Nanobody substitutions against a Chitinibacteraceae transcriptional antiterminator

The target was a transcriptional antiterminator from Chitinibacteraceae, possibly just one domain of it, with this sequence: MTDYSPISCELHDYLEIACMHRYPLLVERREAPDCLGVALDVFGRHGGEYLRLSTRDGVLDVRLDNLVAITPTEEQARFGRVEYRI

The starting nanobody, numbered sequentially like the target, was: DVQLVESGGGLVQAGGSLRVSCAASGRTSSIIAIGWFRQAPGKEREFVAAIIWSIGKTYYADSVKGRFTISRDSAKNTVYLQMNSLKPEDTAVYYCAAGTSFTESAGNNPGDYDYWGQGTQVTVSS

This is the structural model for those sequences.
């Protein structure tokens, strides 16, 4: 298990906005393929913070320090591509 | 429902170029992604390229990177696959597909696509 590194409050706010609006997101991840899912929740769990996505294969939880970027795929989304730490 | 119609297939010499088109109609607002797949005789359907409809993010199979370009004309609800430097192994029926969701592998799994076109034959002669 690797140490978790928190993201900034500003970057966290974009995730909360996405969950509030239930945006479908393109999620770019470290060392994993991009995925698409509807933002459901951002939550803390023992060992880190997670973004919960609804995908075709069910619920996927992505630890926030594995995010490279998120991009809402909805045309009227309130933000575009947001990069997270590399 | 979404309807997809491919066009532009044909016979081309190795090293040549061809552009195939996928025209979408019906409930096109539900489309998240358009993908191109291909199937040669006796082989499984293979991912070629995909584009995320609203944001234009593209993905390519390694076998076509640098040679094929997927693009979109939102005014016409049409997706194009420009195929350059064609090889005999590119010979296949090319299928356009539309999806409303992805799994953990954005765009490259045919099971993630809900609507399919009829296919267009591309034949590359040596």
């Amino acid at each position: 298990m690797t140490d978790y590194s928190p993201i900034s409050c500003e970057l966290h706010d974009y995730l909360e906005i996405a969950c509030m609006h239930r945006y479908p997101l393109l999620v770019e991840r470290r060392e994993a393929p991009d995925c698409l899912g509807v933002a459901l929740d951002v939550f803390g769990r023992h060992g880190g913070e997670y973004l919960r996505l609804s995908t075709r294969d069910g619920v996927l939880d992505v630890r926030l320090d594995n995010l490279v970027a998120i991009t809402p795929t909805e045309e009227q989304a309130r933000f575009g591509r947001v990069e997270y730490r590399i | 429902d979404v309807q997809l119609v491919e066009s532009g297939g044909g016979l081309v010499q190795a090293g040549g170029s061809l552009r195939v088109s996928c025209a979408a109609s019906g409930r096109t607002s539900s489309i998240i992604a358009i993908g191109w797949f291909r199937q040669a005789p006796g082989k499984e359907r293979e991912f070629v390229a995909a584009i995320i409809w609203s944001i234009g993010k593209t993905y390519y199979a390694d076998s076509v990177k640098g040679r094929f370009t997927i693009s979109r004309d939102s005014a016409k609800n049409t997706v194009y696959l420009q195929m350059n430097s064609l090889k005999p192994e590119d010979t296949a029926v090319y299928y356009c597909a539309a999806g409303t969701s992805f799994t953990e592998s954005a765009g490259n799994n045919p099971g993630d696509y809900d609507y399919w076109g009829q296919g267009t034959q591309v034949t590359v002669s040596s």

All structures here were generated by a model, and the effects on binding were computed from them rather than measured.

The first trial was I52L, in the nanobody's CDR2, where Ile52 rested against the target's Thr73. No change in affinity was predicted. Leucine lay against the target's Leu26 and Leu36 instead, while the binder's Ile32 and Ser54 lost some packing. The gains and losses may have cancelled, and the starting design remained the baseline.

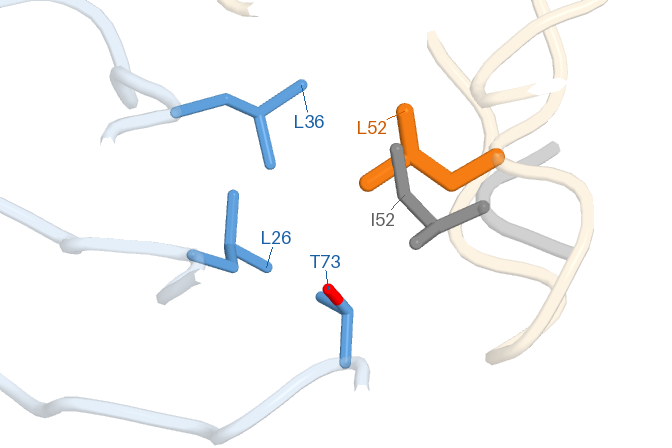
I52L near the target's Leu26, Leu36 and Thr73, with the old side chain gray, the new one orange and target residues blue. Dashes in these pictures mark polar contacts in a single prediction; the text counts only contacts that most of the models share.

Next came T103Y in CDR3, replacing a threonine that leaned on the target's Arg56. The variant was expected to bind about as well as the baseline and was set aside. Tyrosine added packing and a backbone hydrogen bond with the target's Leu36, but the binder's Ile32 lost its contact there, perhaps offsetting the gain.

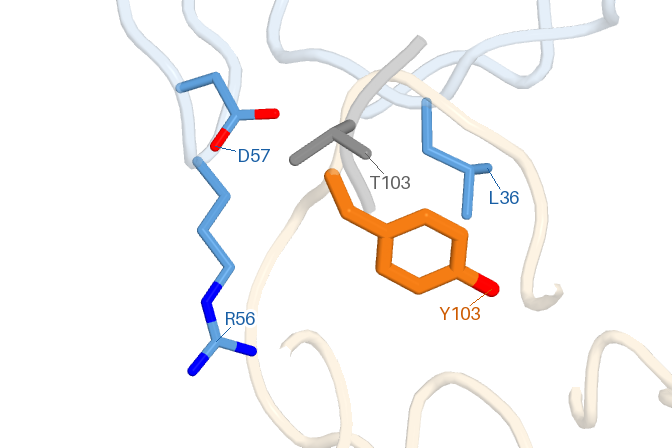
T103Y with the target's Leu36, Arg56 and Asp57.

S101E changed a CDR3 serine that only grazed the target's Arg56. This substitution was expected to enhance affinity, and it entered the baseline. Glutamate packed along the arginine and formed a salt bridge with it. Its length and negative charge probably suited that partner well enough to outweigh the loss of the binder's Ile32 packing on target Leu36.

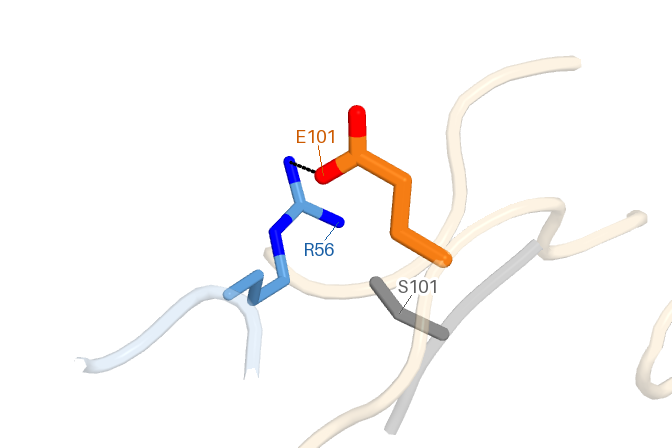
S101E beside the target's Arg56.

The following trial combined I32V in CDR1 with Y59I in CDR2. Ile32 was by then just brushing the target's Leu36, while Tyr59 lay against the target's Asp34 and hydrogen-bonded to it. Together they were predicted to weaken binding greatly, and both were dropped. The model could not place the nanobody reliably. Losing the hydrogen bond was a plausible cause, though this trial could not separate the substitutions.

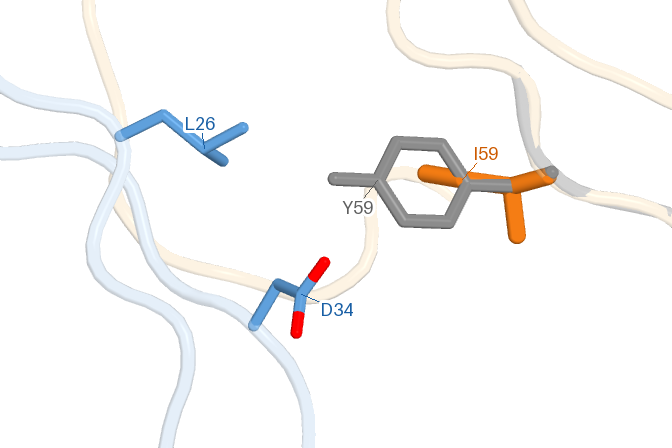
Y59I, laid onto the earlier design's pose, with the target's Leu26 and Asp34.

Y59F alone removed just the hydroxyl from the tyrosine that bonded to the target's Asp34. The variant was expected to be a far weaker binder and was discarded. Again no dependable binding arrangement emerged. Since phenylalanine preserved the ring, the hydroxyl's hydrogen bond to the acidic side chain appeared to be an anchor.

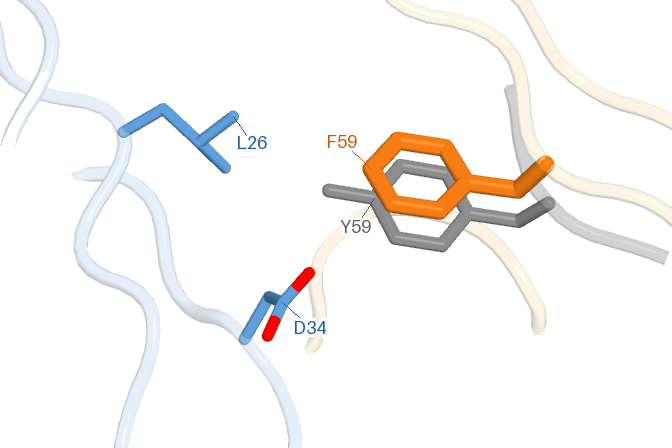
Y59F with the target's Leu26 and Asp34.

G99L put a side chain on a CDR3 glycine that had no consistent contact with the target. It was predicted to strengthen binding and was carried forward. Leucine only skimmed the target's Leu36 and Arg56; the binder's Ile32 regained its packing on Leu36, and its Thr103 eased off Arg56. Such light contact hardly explained the result, though replacing a flexible glycine may have steadied the loop.

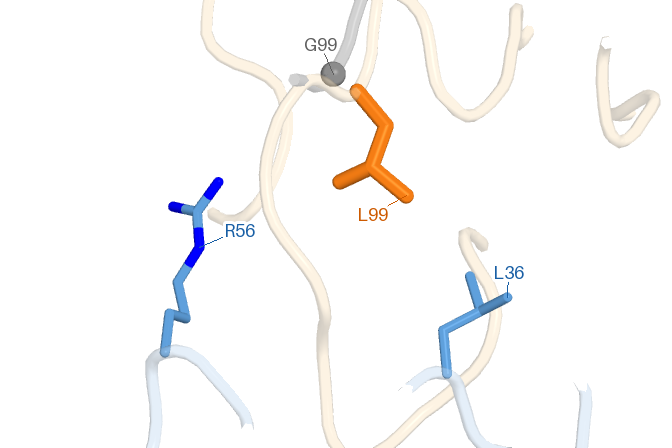
G99L with the target's Leu36 and Arg56.

In S105T, the residue replaced was a CDR3 serine in faint contact with the target's Pro33, Asp34 and Cys35. Predicted affinity stayed about level, so serine stayed too. Threonine settled against Pro33, but an extra methyl group on this target loop apparently mattered little.

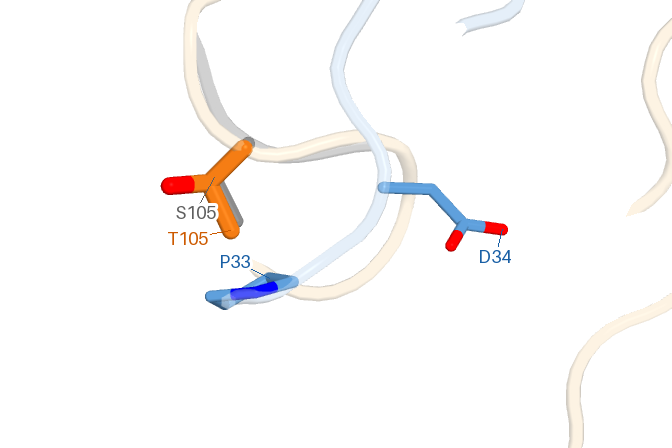
S105T beside the target's Pro33 and Asp34.

Y59V returned to the CDR2 tyrosine and its hydrogen bond with the target's Asp34. This was expected to reduce affinity sharply, and the baseline stood. The modelled complex had no trustworthy orientation. Valine, short and nonpolar, offered no hydrogen-bond donor, which fitted the inference drawn from phenylalanine.

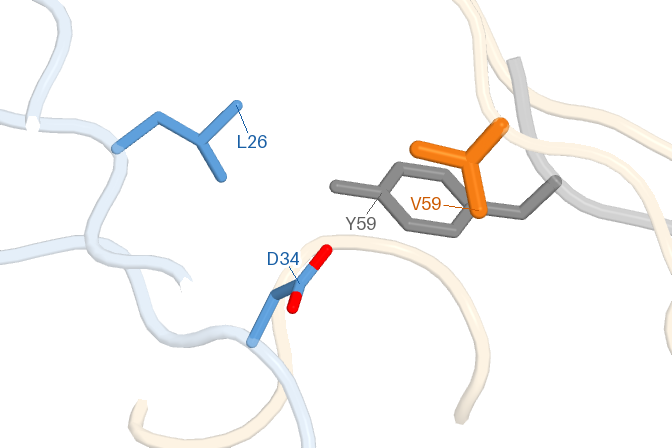
Y59V with the target's Leu26 and Asp34.

F102H altered a CDR3 phenylalanine that covered the target's Pro24, Leu36, Gly37 and Val38, with a backbone hydrogen bond to its Arg56. The variant was expected to be a stronger binder and became the baseline. Histidine kept all of this except the Val38 contact, while the binder's Ile52 gained packing on Leu36 and its Thr103 on Arg56. A more polar ring may have suited the site, but the contacts gave no clear explanation.

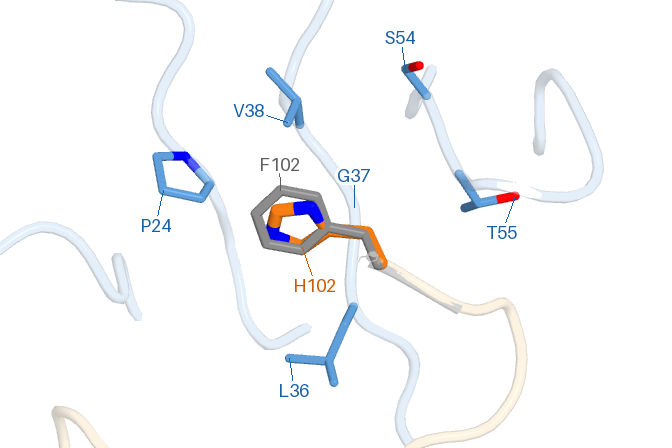
F102H among the target's Pro24, Leu36, Gly37, Val38, Ser54 and Thr55.

T103V came next. The binder's Thr103 now shared a backbone hydrogen bond with the target's Leu36 and packed against its Arg56. The substitution was predicted to leave binding essentially unchanged and was not adopted in this trial. Valine kept the backbone bond and lost the packing, while the binder's Asp112 gained a salt bridge to Arg56. As with tyrosine, the side chain seemed to matter little, probably because the main chain made the bond.

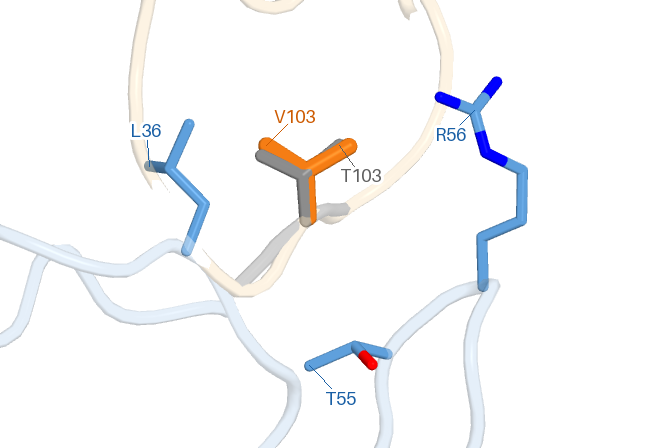
T103V with the target's Leu36, Thr55 and Arg56.

Another trial paired I55L in CDR2 with D112K in CDR3. Ile55 sat on the target's Leu26, Thr71 and Thr73; Asp112 hydrogen-bonded through its backbone to the target's Arg56 and lay near the like-charged Asp57. The pair was expected to have little effect on affinity, and neither was kept. Leucine preserved the packing, and lysine kept the backbone bond while forming a salt bridge with Asp57. The binder's Lys57 also bridged to target Glu28 and Asp34, and its Thr103 hydrogen-bonded to Asp57. Why this brought no predicted gain was unclear, although exposed charge pairs often contribute little in water.

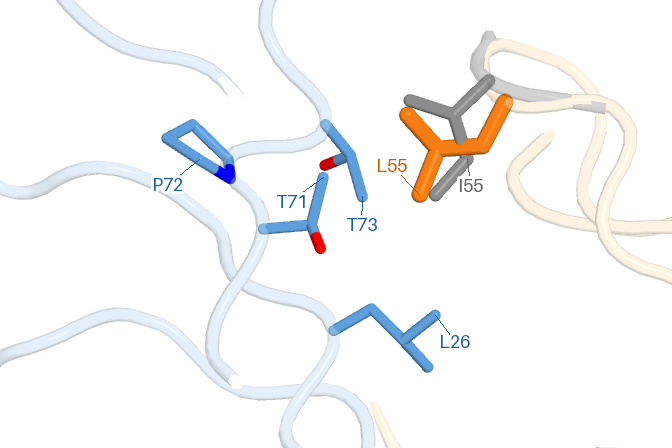
I55L with the target's Leu26, Thr71, Pro72 and Thr73.

K57R exchanged a CDR2 lysine that lay along the target's Leu26. Binding was predicted to be much the same, and lysine was retained. Arginine kept that packing and formed a salt bridge with the target's Glu28, but also approached its positive Arg81, so attraction and repulsion may have balanced.

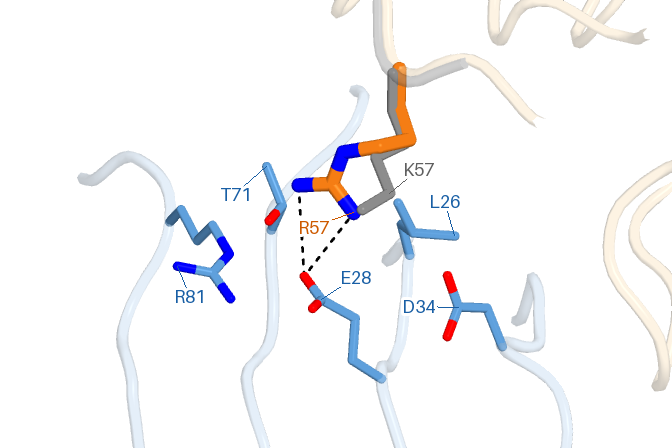
K57R with the target's Leu26, Glu28, Asp34, Thr71 and Arg81.

Y59D put an acid in place of the tyrosine bonded to the target's Asp34. A much weaker binder was expected, so the baseline held. Aspartate made no lasting contact with the target, and a new salt bridge from the binder's Lys57 to Asp34 did not compensate. Polarity alone seemed insufficient: aspartate was short, lacked a donor and carried the same charge as Asp34.

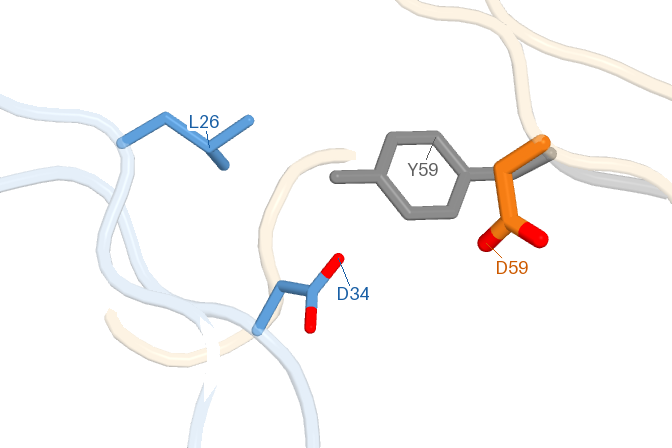
Y59D with the target's Leu26 and Asp34.

D112N neutralized the CDR3 aspartate that sat near the target's Asp57 and bonded through its backbone to Arg56. No real shift in affinity was expected, and it was not taken forward. Asparagine kept the bond and removed the like-charge pairing. The binder's Thr103 and Glu104 gained hydrogen bonds to Asp57 and its Lys57 bridged to target Glu28, while Thr103 lost its Arg56 packing. Together with the lysine variant, this suggested that charge at position 112 was unimportant.

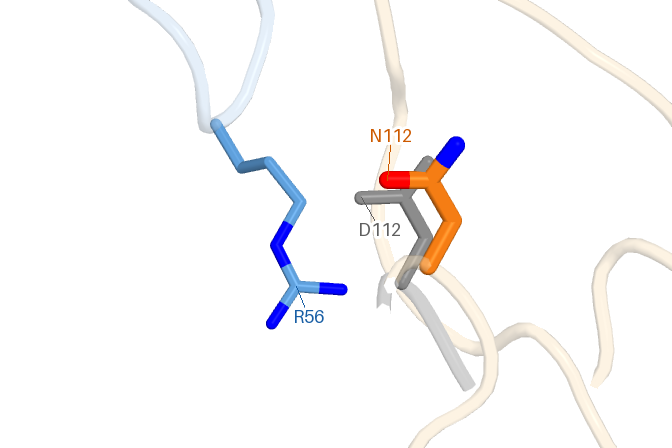
D112N beside the target's Arg56.

Y59D was then combined with S105E, replacing both the tyrosine bonded to the target's Asp34 and the serine that skirted its Pro33, Asp34 and Cys35. The combination was predicted to weaken binding severely and was abandoned. No reliable complex was obtained. Y59D had produced a large predicted loss by itself, so glutamate's own effect remained unknown.

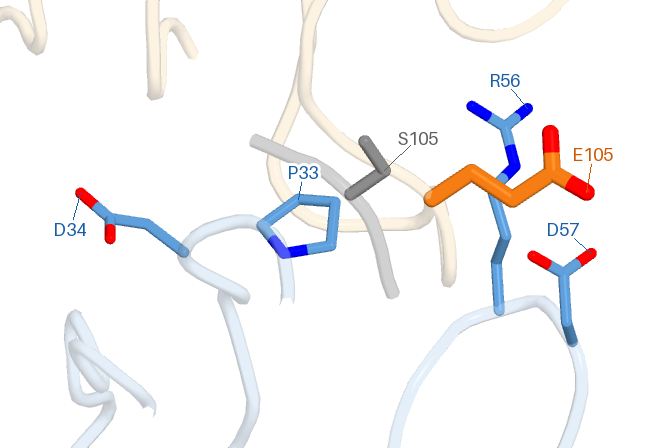
S105E, laid onto the earlier design's pose, with the target's Pro33, Asp34, Arg56 and Asp57.

T103V was tried again alongside A106V, also in CDR3. Thr103 had its backbone bond to the target's Leu36 and its packing on Arg56; Ala106 had a backbone bond to the target's Asp34 and touched both Asp34 and Leu36. The pair was expected to enhance affinity, and both joined the baseline. The backbone bonds survived, Val103 left Arg56, and Val106 extended its packing to the target's Cys35. The binder's Lys57 bridged to target Glu28 and Asp34 and its Ser105 met Pro33, while its Ile52 and His102 lost contact with Leu36 and Pro24, respectively. Since T103V alone had been neutral, the gain probably came from Val106 fitting the surface more fully, either independently or with help from Val103.

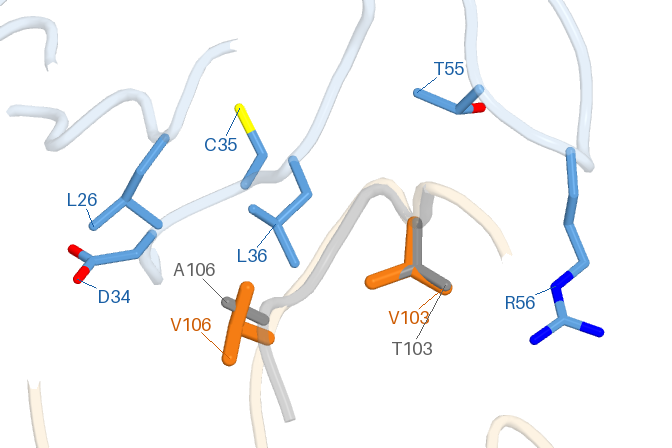
A106V and T103V with the target's Leu26, Asp34, Cys35, Leu36, Thr55 and Arg56.

H102Y replaced the CDR3 histidine that rested on the target's Leu36 and Gly37 and shared a backbone bond with its Arg56. The variant was expected to be a comparable binder, and histidine remained. Tyrosine kept those contacts and also reached the target's Pro24, Val38 and Thr55, while the binder's Ser54 lost packing on target Thr73. The site seemed to accept either polar ring without rewarding wider coverage.

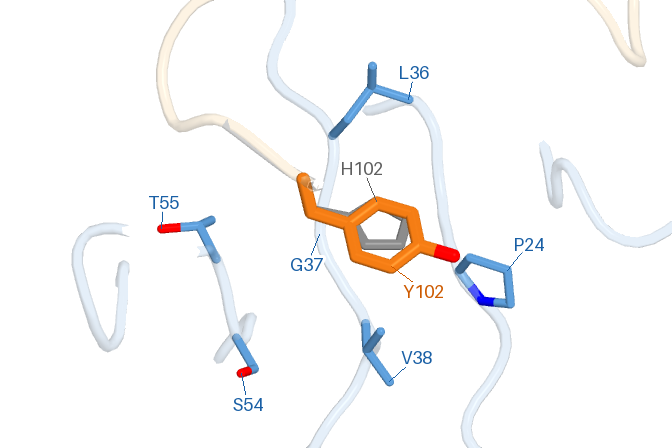
H102Y among the target's Pro24, Leu36, Gly37, Val38, Ser54 and Thr55.

The best design overall carried G99L, S101E, F102H, T103V and A106V. It had a confidently modelled interface and was expected to be a far stronger binder than the starting nanobody. Its sequence was: DVQLVESGGGLVQAGGSLRVSCAASGRTSSIIAIGWFRQAPGKEREFVAAIIWSIGKTYYADSVKGRFTISRDSAKNTVYLQMNSLKPEDTAVYYCAALTEHVESVGNNPGDYDYWGQGTQVTVSS

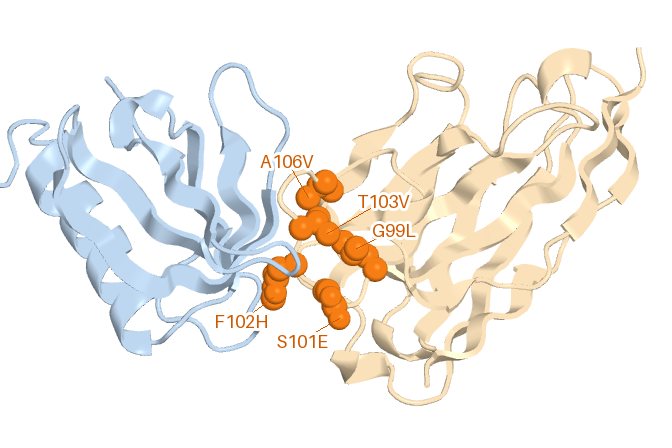
The whole final complex, with the target pale blue, the binder pale orange and the side chains that differ from the start as orange spheres.

Above all, the predictions favored keeping the binder's Tyr59, with its hydroxyl reaching the target's Asp34. Around the target's Arg56 they favored glutamate at binder position 101, with Asp114 supplying another salt bridge. Along the target's Asp34 to Gly37, they favored a polar ring at 102 and a compact hydrophobic side chain at 106, with leucine nearby at 99 and the backbone bonds of 102, 103 and 106 intact. The binder's Ile55 and Lys57, covering the target's Leu26, tolerated similar side chains, and positions 103 and 112 were more permissive still. The clearest thing to avoid was replacing Tyr59, even with phenylalanine, and extra contacts or salt bridges did not by themselves ensure stronger predicted binding.